The target is a DUF4325 domain-containing protein from Bacillaceae.

Target sequence: MERVFVKDIINSKIAVSPEKGELLYRYLENAIHKRKKTTLSFLDVNDTTTAFLNKAIGNLYNHFSSDVLNQTLTIADMDNLDKYLLSKVITRAKLDIKTNENLTKNIDEVFENE

Starting minibinder sequence: MIEEDYAEVRRVIRKLPSRDQIPLADLADQHASSFYAGDYPAAEEFKKKLEAQYEKAAARNGPYQETIQQLGRAMQALFDTVEREIEKAQQ

The two are predicted to dock like this:
């Protein structure tokens, strides 16, 4: 288990922009592909948004199953306000995946009348 | 620069009683998300909602209390910067 710090990955204590979110996403994607168990610490990063968190963490759900993410990634050192924002991001990401699966199935059924 | 304006609003919100923090932070976040997505009509709606929530917090805590005044200034600085950035994007 390796502990890594968001502030070091994005070279900033301000985790607001989607651009910085992309930097964190690329780091996490690589670590998860290698199945490297990672504790991601938000120590000294108290300023974040769902714009950042969607790009960095929410987007992981487009490429990895929840089981893989739960086995490889742990989030640490978030205060309650940031935890609230992250919970919204993860919930929406899981719903979007489920909705996309249902939409694809429904589309196939509609066009099978050809 | 605009990231610093959002961070300052959040920093001041954290000084308020806990019951005021999530409603304000949630709207500030929705404003940020709308702005970064380029959905400027949505950003304007969340600005108005954030201003309304600010007025509720001000009424609850006292409109002249130091933290409330700091929040008002931080929000004004943010909205001024956002307005300028939107104008640049539309040129």
């Amino acid at each position: 288990m390796e502990r890594v710090f968001v502030k070091d990955i994005i070279n900033s204590k301000i985790a607001v922009s989607p651009e910085k979110g992309e930097l964190l996403y690329r780091y996490l994607e690589n670590a998860i592909h290698k199945r490297k168990k990672t504790t991601l610490s938000f120590l000294d990063v108290n300023d974040t948004t769902t714009a950042f968190l969607n790009k960095a963490i929410g987007n992981l759900y487009n490429h990895f199953s929840s089981d893989v993410l739960n086995q490889t990634l742990t989030i640490a050192d978030m205060d309650n306000l940031d935890k609230y924002l992250l919970s919204k991001v993860i919930t929406r990401a899981k719903l979007d995946i489920k909705t996309n699966e249902n939409l694809t199935k429904n589309i196939d059924e509609v066009f099978e009348n050809e | 620069m605009i990231e610093e304006d959002y961070a300052e609003v959040r920093r001041v919100i954290r000084k308020l009683p806990s019951r005021d923090q999530i409603p304000l932070a949630d709207l500030a976040d929705q404003h940020a998300s709308s702005f970064y997505a380029g959905d400027y009509p949505a950003a304007e709606e969340f600005k108005k909602k954030l201003e309304a929530q600010y007025e509720k917090a001000a009424a609850r805590n006292g409109p002249y209390q130091e933290t409330i005044q700091q929040l008002g200034r931080a929000m004004q600085a943010l909205f001024d910067t956002v307005e300028r950035e939107i104008e640049k994007a539309q040129q």

Nothing here comes from an experiment: the structures and all changes in binding are computed predictions.

## Position 33: tyrosine

What happens with S33Y, when the binder's Ser33, on helix 2, gives up its hydrogen bond to the target's Thr50? The substitution is predicted to improve binding. Tyr33 rests against the target's Ala51, and this packing may outweigh both the lost bond and a lost contact between binder Arg14 and target Asn46. The variant becomes the template, the best design so far, on which further substitutions are made.

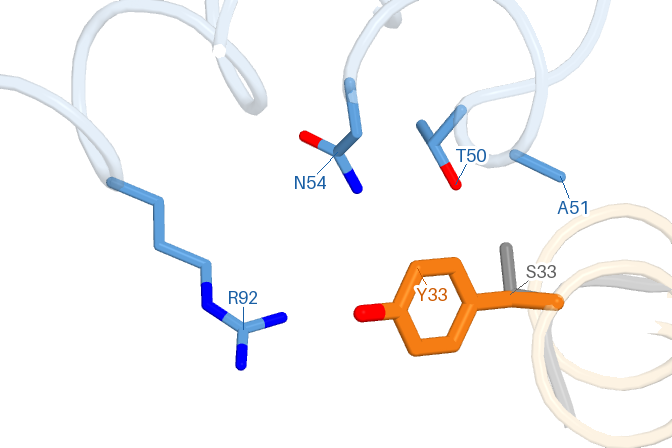
S33Y, with the old side chain in gray, the new one in orange, and target residues Thr50, Ala51, Asn54 and Arg92 in blue. These views use one predicted model apiece and draw its polar contacts as dashes; the text goes by what most predictions agree on, which may be fewer bonds.

## Position 3: alanine

On helix 1, the binder's Glu3 lies against target Val16, hydrogen-bonds to target Ser17 and forms a salt bridge with target Lys20. What does E3A do? It is predicted to impair binding, so the template stands. Ala3 keeps only the Val16 contact, which suggests that the polar interactions of the carboxylate are useful.

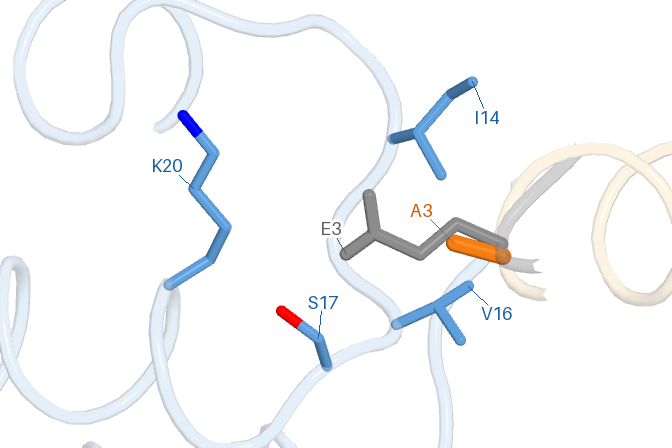
E3A beside target residues Ile14, Val16, Ser17 and Lys20.

## Position 3: tyrosine

How does E3Y fare, offering a ring and a hydroxyl to the same target residues, Val16, Ser17 and Lys20? Predicted binding is greatly impaired, and Glu3 stays. The variant cannot be placed reliably on the target, so its contacts are unknown. Lost charge combined with added bulk is a plausible cause.

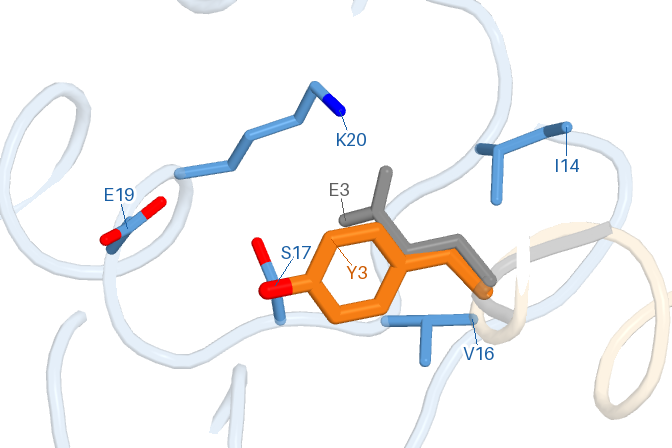
E3Y laid onto the template's pose, near target residues Val16, Ser17, Glu19 and Lys20.

## Position 29: asparagine

The binder's Asp29, on helix 2, hydrogen-bonds to the backbone and side chain of target Thr50 and touches target Leu85. What if D29N keeps the shape and removes the charge? This is predicted to impair binding severely, and the variant is dropped. No dependable bound structure emerges. An amide replaces an acceptor oxygen with a donor group, which probably suits Thr50 less well.

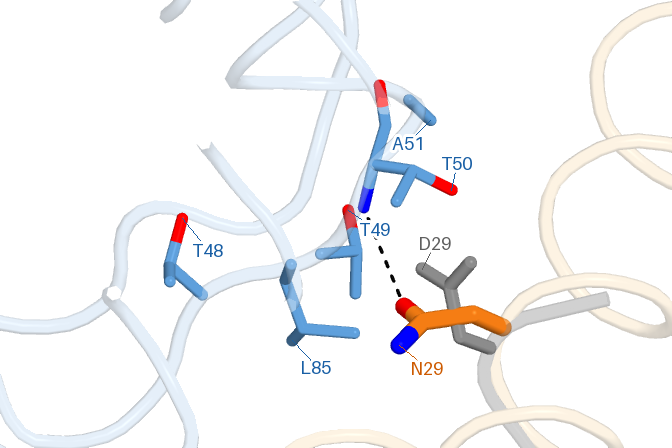
D29N among target residues Thr49, Thr50, Ala51 and Leu85.

## Position 3: tryptophan

What follows when E3W puts the largest side chain where the binder's Glu3 meets the target's Val16, Ser17 and Lys20? The prediction is a large impairment of binding, leaving the template as it is. Trp3 sits instead against the target's Pro18 and Ala51, while binder Tyr6 leaves target Val16 and binder Arg10 loses its salt bridge to target Asp47. Accommodating the indole appears to displace helix 1.

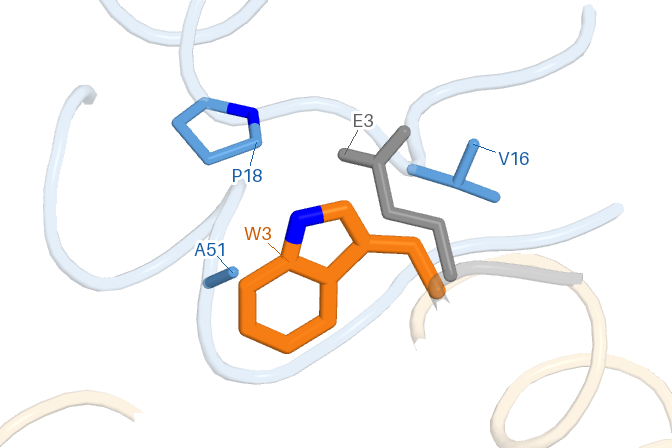
E3W with the old binder laid onto the new pose, showing target residues Val16, Pro18 and Ala51.

## Position 11: histidine

The binder's Arg11, on helix 1, only grazes the target's Asp47. What comes of R11H? It is predicted to improve binding, and His11 joins the template. The histidine is just as marginal a neighbor of Asp47, so the contacts do not explain the gain.

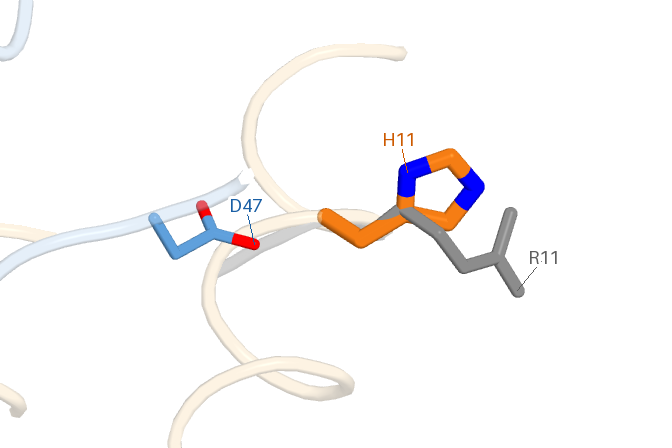
R11H next to the target's Asp47.

## Position 22: alanine

What is the effect of I22A, which shortens the binder's Ile22 where helix 2 meets the target's Tyr84? Binding is predicted to be impaired, and isoleucine is retained. Ala22 no longer reaches Tyr84 and merely brushes the target's Leu81. The likely cost is the loss of nonpolar surface against the aromatic ring.

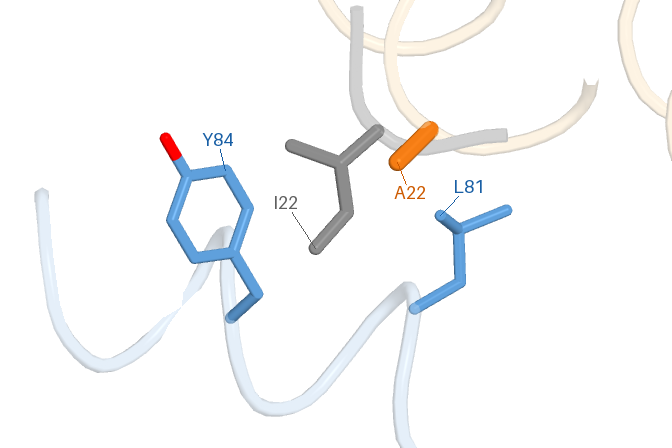
I22A with target residues Leu81 and Tyr84.

## Position 29: leucine

The binder's Asp29 touches the target's nonpolar Leu85 as well as bonding to its Thr50. How does a nonpolar side chain do here, in D29L? It is predicted to impair binding sharply, so Asp29 stays. The modelled placement is uncertain, but a leucine side chain cannot form hydrogen bonds and would presumably leave the polar groups of Thr50 without a partner.

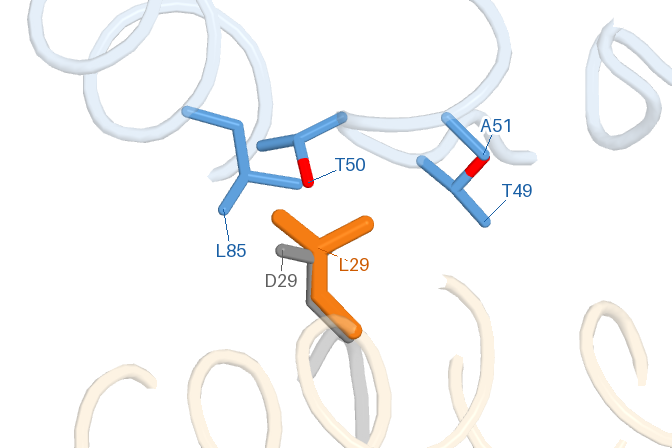
D29L laid onto the template's pose, beside target residues Thr49, Thr50, Ala51 and Leu85.

## Position 29: glutamate

And what of D29E, which keeps the charge facing the target's Thr50 and Leu85 but adds a methylene? A large impairment of binding is predicted, again without a trustworthy pose, and the template is unchanged. Charge alone is apparently insufficient. Together with asparagine and leucine, this result suggests that the site needs a carboxylate at just the reach of aspartate.

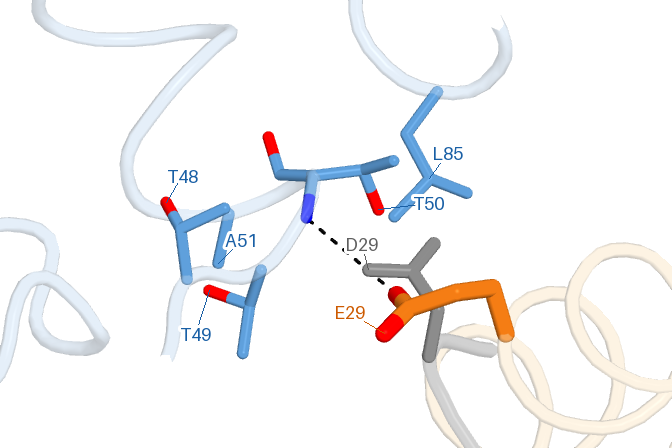
D29E near target residues Thr49, Thr50, Ala51 and Leu85.

## Position 7: valine

The binder's Ala7, on helix 1, nestles against the target's Ile14 and Asp47. What does a branched side chain bring, in A7V? The variant is predicted to improve binding and becomes the template. Val7 itself only skims the target's Ile14, Val16 and Asp47. Elsewhere, binder Glu3 now reaches Ile14 and binder Gln21 reaches target Leu81, while binder Arg14 loses a hydrogen bond to the backbone of target Asn46. The gain may come from a small resettling of the interface.

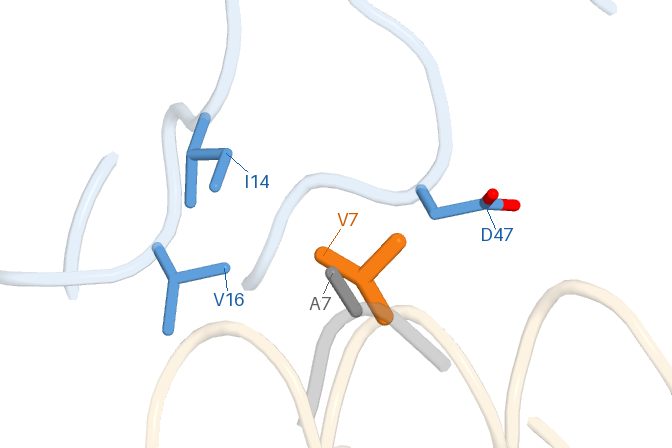
A7V with target residues Ile14, Val16 and Asp47.

## Position 33: aspartate

By now the binder's Tyr33 covers the target's Thr50 and Ala51. What happens when Y33D makes it short and acidic? Predicted binding is heavily impaired, and the substitution is discarded. With no reliable complex to inspect, the reason is tentative: a charge here may be costly to bury and may repel the binder's own Asp29, a helical turn away.

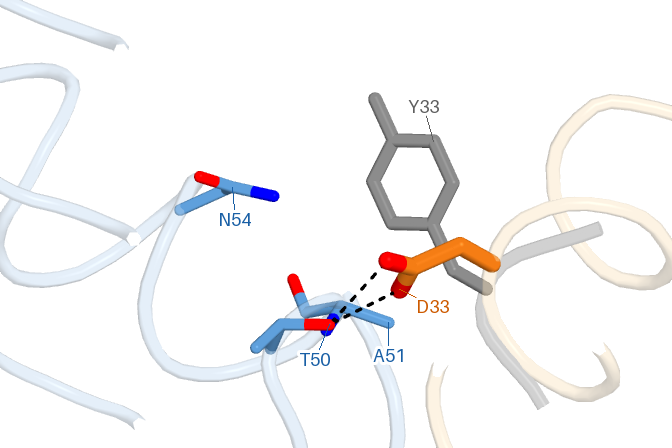
Y33D beside target residues Thr50, Ala51 and Asn54.

## Position 32: tyrosine

The binder's Ala32, on helix 2, scarcely reaches the target's Thr49. How does the interface respond to A32Y? The substitution is predicted to impair binding greatly and is not kept. Tyr32 does pack against the target's Val16 and Thr49, and the binder's Tyr6 and Val7 gain contacts. However, binder Glu3 loses its hydrogen bonds to target Ser17 and its contact with target Ile14, so the ring may win its place at the expense of more valuable interactions.

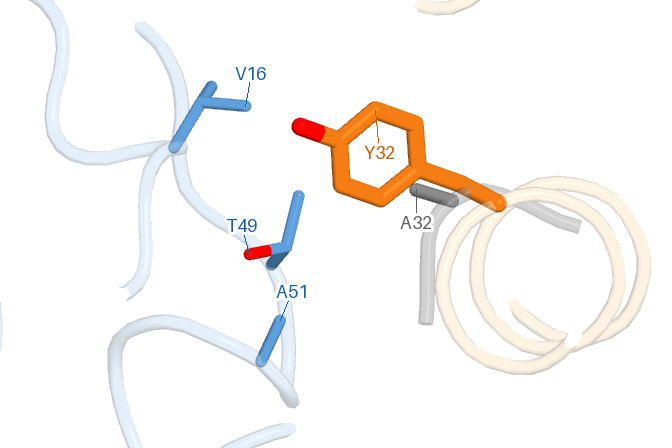
A32Y near target residues Val16, Thr49 and Ala51.

## Position 10: tyrosine

From helix 1, the binder's Arg10 forms salt bridges with the target's Asp47 and Asp82, bonds to the backbone of its Thr48 and touches its Leu81. Where does R10Y lead? To a severe predicted impairment of binding, so Arg10 remains. Tyr10 lies against the target's Asp47 and Thr49 without those polar links, and binder Gln21 leaves Leu81. A rigid ring probably fits poorly in this acidic patch.

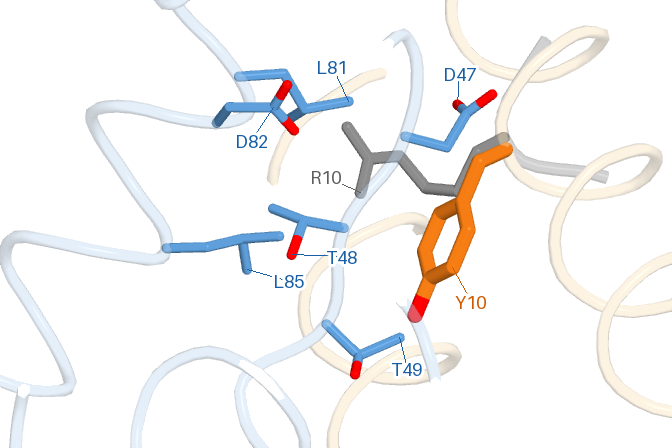
R10Y among target residues Asp47, Thr48, Thr49, Leu81 and Asp82.

## Position 21: phenylalanine

The binder's Gln21, on helix 2, leans on the target's Leu81. What if Q21F gives that leucine a hydrophobic partner? Binding is predicted to be strongly impaired, and the template keeps glutamine. Phe21 still contacts Leu81, but the binder's Ile22 and Asp26 stop packing against the target's Tyr84. The ring may prop this end of the helix away from the surface.

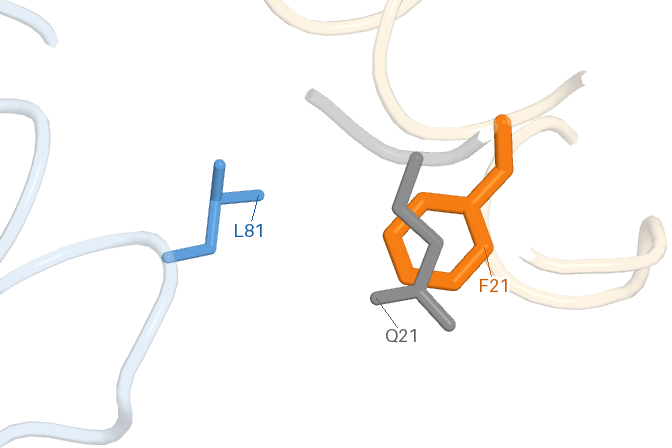
Q21F next to the target's Leu81.

## Position 7: glutamate

What does V7E change, adding a charge where the binder's Val7 lightly meets the target's Ile14, Val16 and Asp47? It is predicted to impair binding, and valine stays. Glu7 lands close to the negative Asp47, making repulsion the likely cause. The contact between binder Gln21 and target Leu81 also disappears.

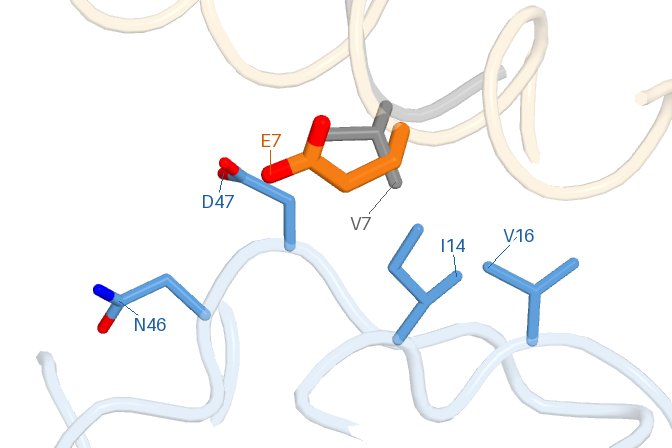
V7E with target residues Ile14, Val16, Asn46 and Asp47.

## Position 4: lysine

The binder's Glu4, on helix 1, makes only glancing contact with the target's Ile14. What results from reversing its charge with E4K? Predicted binding is essentially unchanged, and the template keeps Glu4. Lys4 settles against Ile14, but this peripheral contact seems to add little.

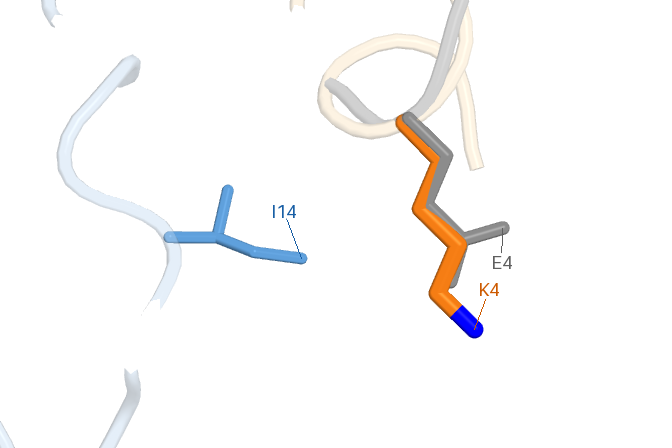
E4K beside the target's Ile14.

## Position 14: phenylalanine

The binder's Arg14, on helix 1, pairs its charge with the target's Asp47, Asp79 and Asp82 and lies along target Leu81. How does R14F compare? It is predicted to impair binding by a wide margin and is set aside. Phe14 preserves the Leu81 contact but cannot form salt bridges, and the binder's Glu3, Gln21 and Ile22 lose packing, although its Tyr6 and Val7 gain some. The acidic cluster probably needs a positive partner here.

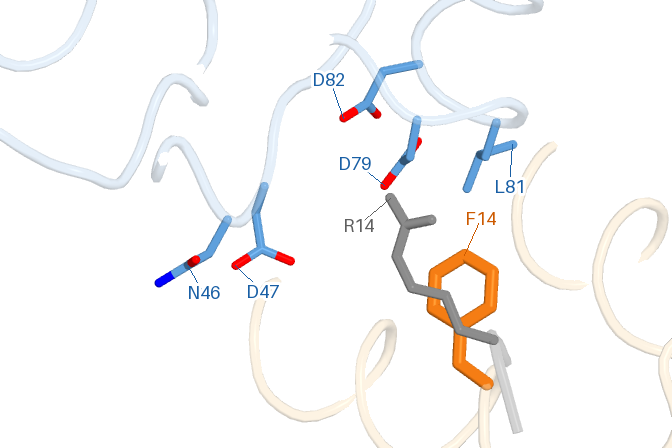
R14F among target residues Asp47, Asp79, Leu81 and Asp82.

## Position 10: asparagine

What about R10N, a small neutral amide where the binder's Arg10 engages the target's Asp47, Thr48, Leu81 and Asp82? Binding is predicted to stay about the same, and the template retains arginine. Asn10 only packs against Asp47, so the salt bridges at this position appear dispensable. That points to the ring, more than the lost charge, as the trouble with tyrosine.

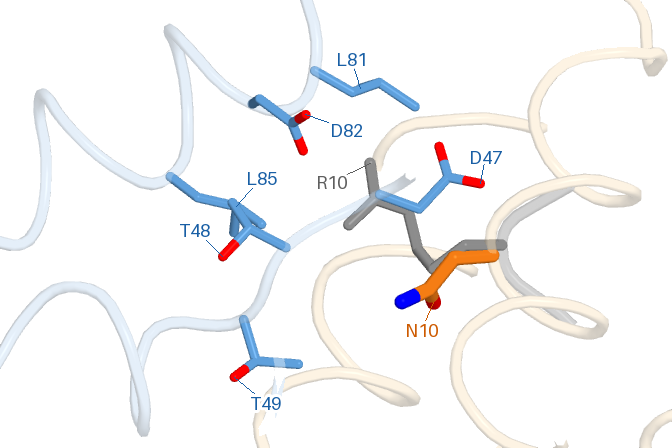
R10N near target residues Asp47, Thr48, Leu81 and Asp82.

## Position 33: serine

What happens when Y33S takes the binder's Tyr33 off the target's Thr50 and Ala51 and restores the starting residue? This is predicted to improve binding, and the variant becomes the template. Ser33 hydrogen-bonds to Thr50 and now also to the backbone of Ala51, against which it packs. Binder Tyr6 gains contact with the target's Thr48 and Thr49, including a bond to the Thr48 backbone. Since the opposite substitution was favored earlier, the preference may depend on context, with Val7 and His11 now present.

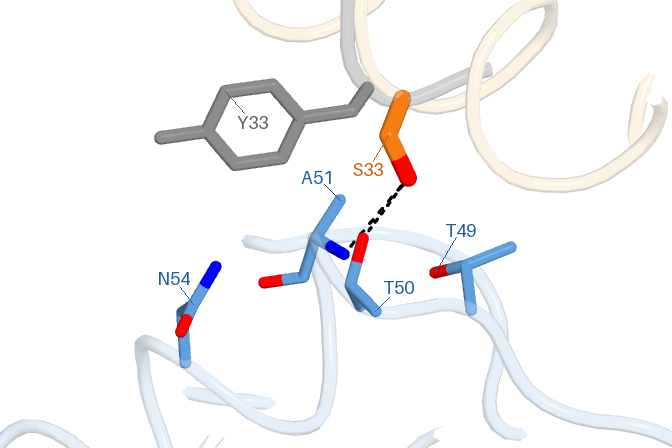
Y33S with target residues Thr49, Thr50, Ala51 and Asn54.

## What the target wants

The best design overall is A7V/R11H, which is predicted to bind far better than the start and has a confidently modelled interface.

Final sequence: MIEEDYVEVRHVIRKLPSRDQIPLADLADQHASSFYAGDYPAAEEFKKKLEAQYEKAAARNGPYQETIQQLGRAMQALFDTVEREIEKAQQ

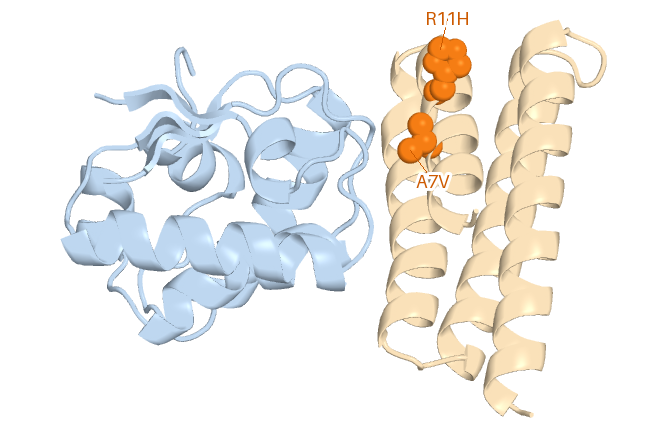
The final complex, with the target in pale blue, the binder in pale orange and the side chains that differ from the start as orange spheres.

The predictions favor a binder with precisely placed polar anchors: Asp29 at the target's Thr50, Arg14 at its acidic patch around Asp47 and Asp79, and Glu3 at its Lys20. Binder Ile22 supplies useful nonpolar packing against target Tyr84. The binder's Tyr6 and Tyr36 around target Val16, Ala25 on target Leu81 and Asp26 paired with target Lys88 complete the modelled interface, though no variant tests them.

Around these anchors, the favored binder residues are valine at position 7, histidine at 11, glutamine at 21 and, in that setting, a small hydrogen-bonding serine at 33. Position 10 accepts arginine or asparagine, and position 4 accepts glutamate or lysine.

The predictions argue against acidic side chains at binder positions 7 and 33, and against even close substitutes for Asp29. They also strongly disfavor the aromatic rings tried at positions 3, 10, 14, 21 and 32, where a ring can find packing of its own while the rest of the interface loses contacts.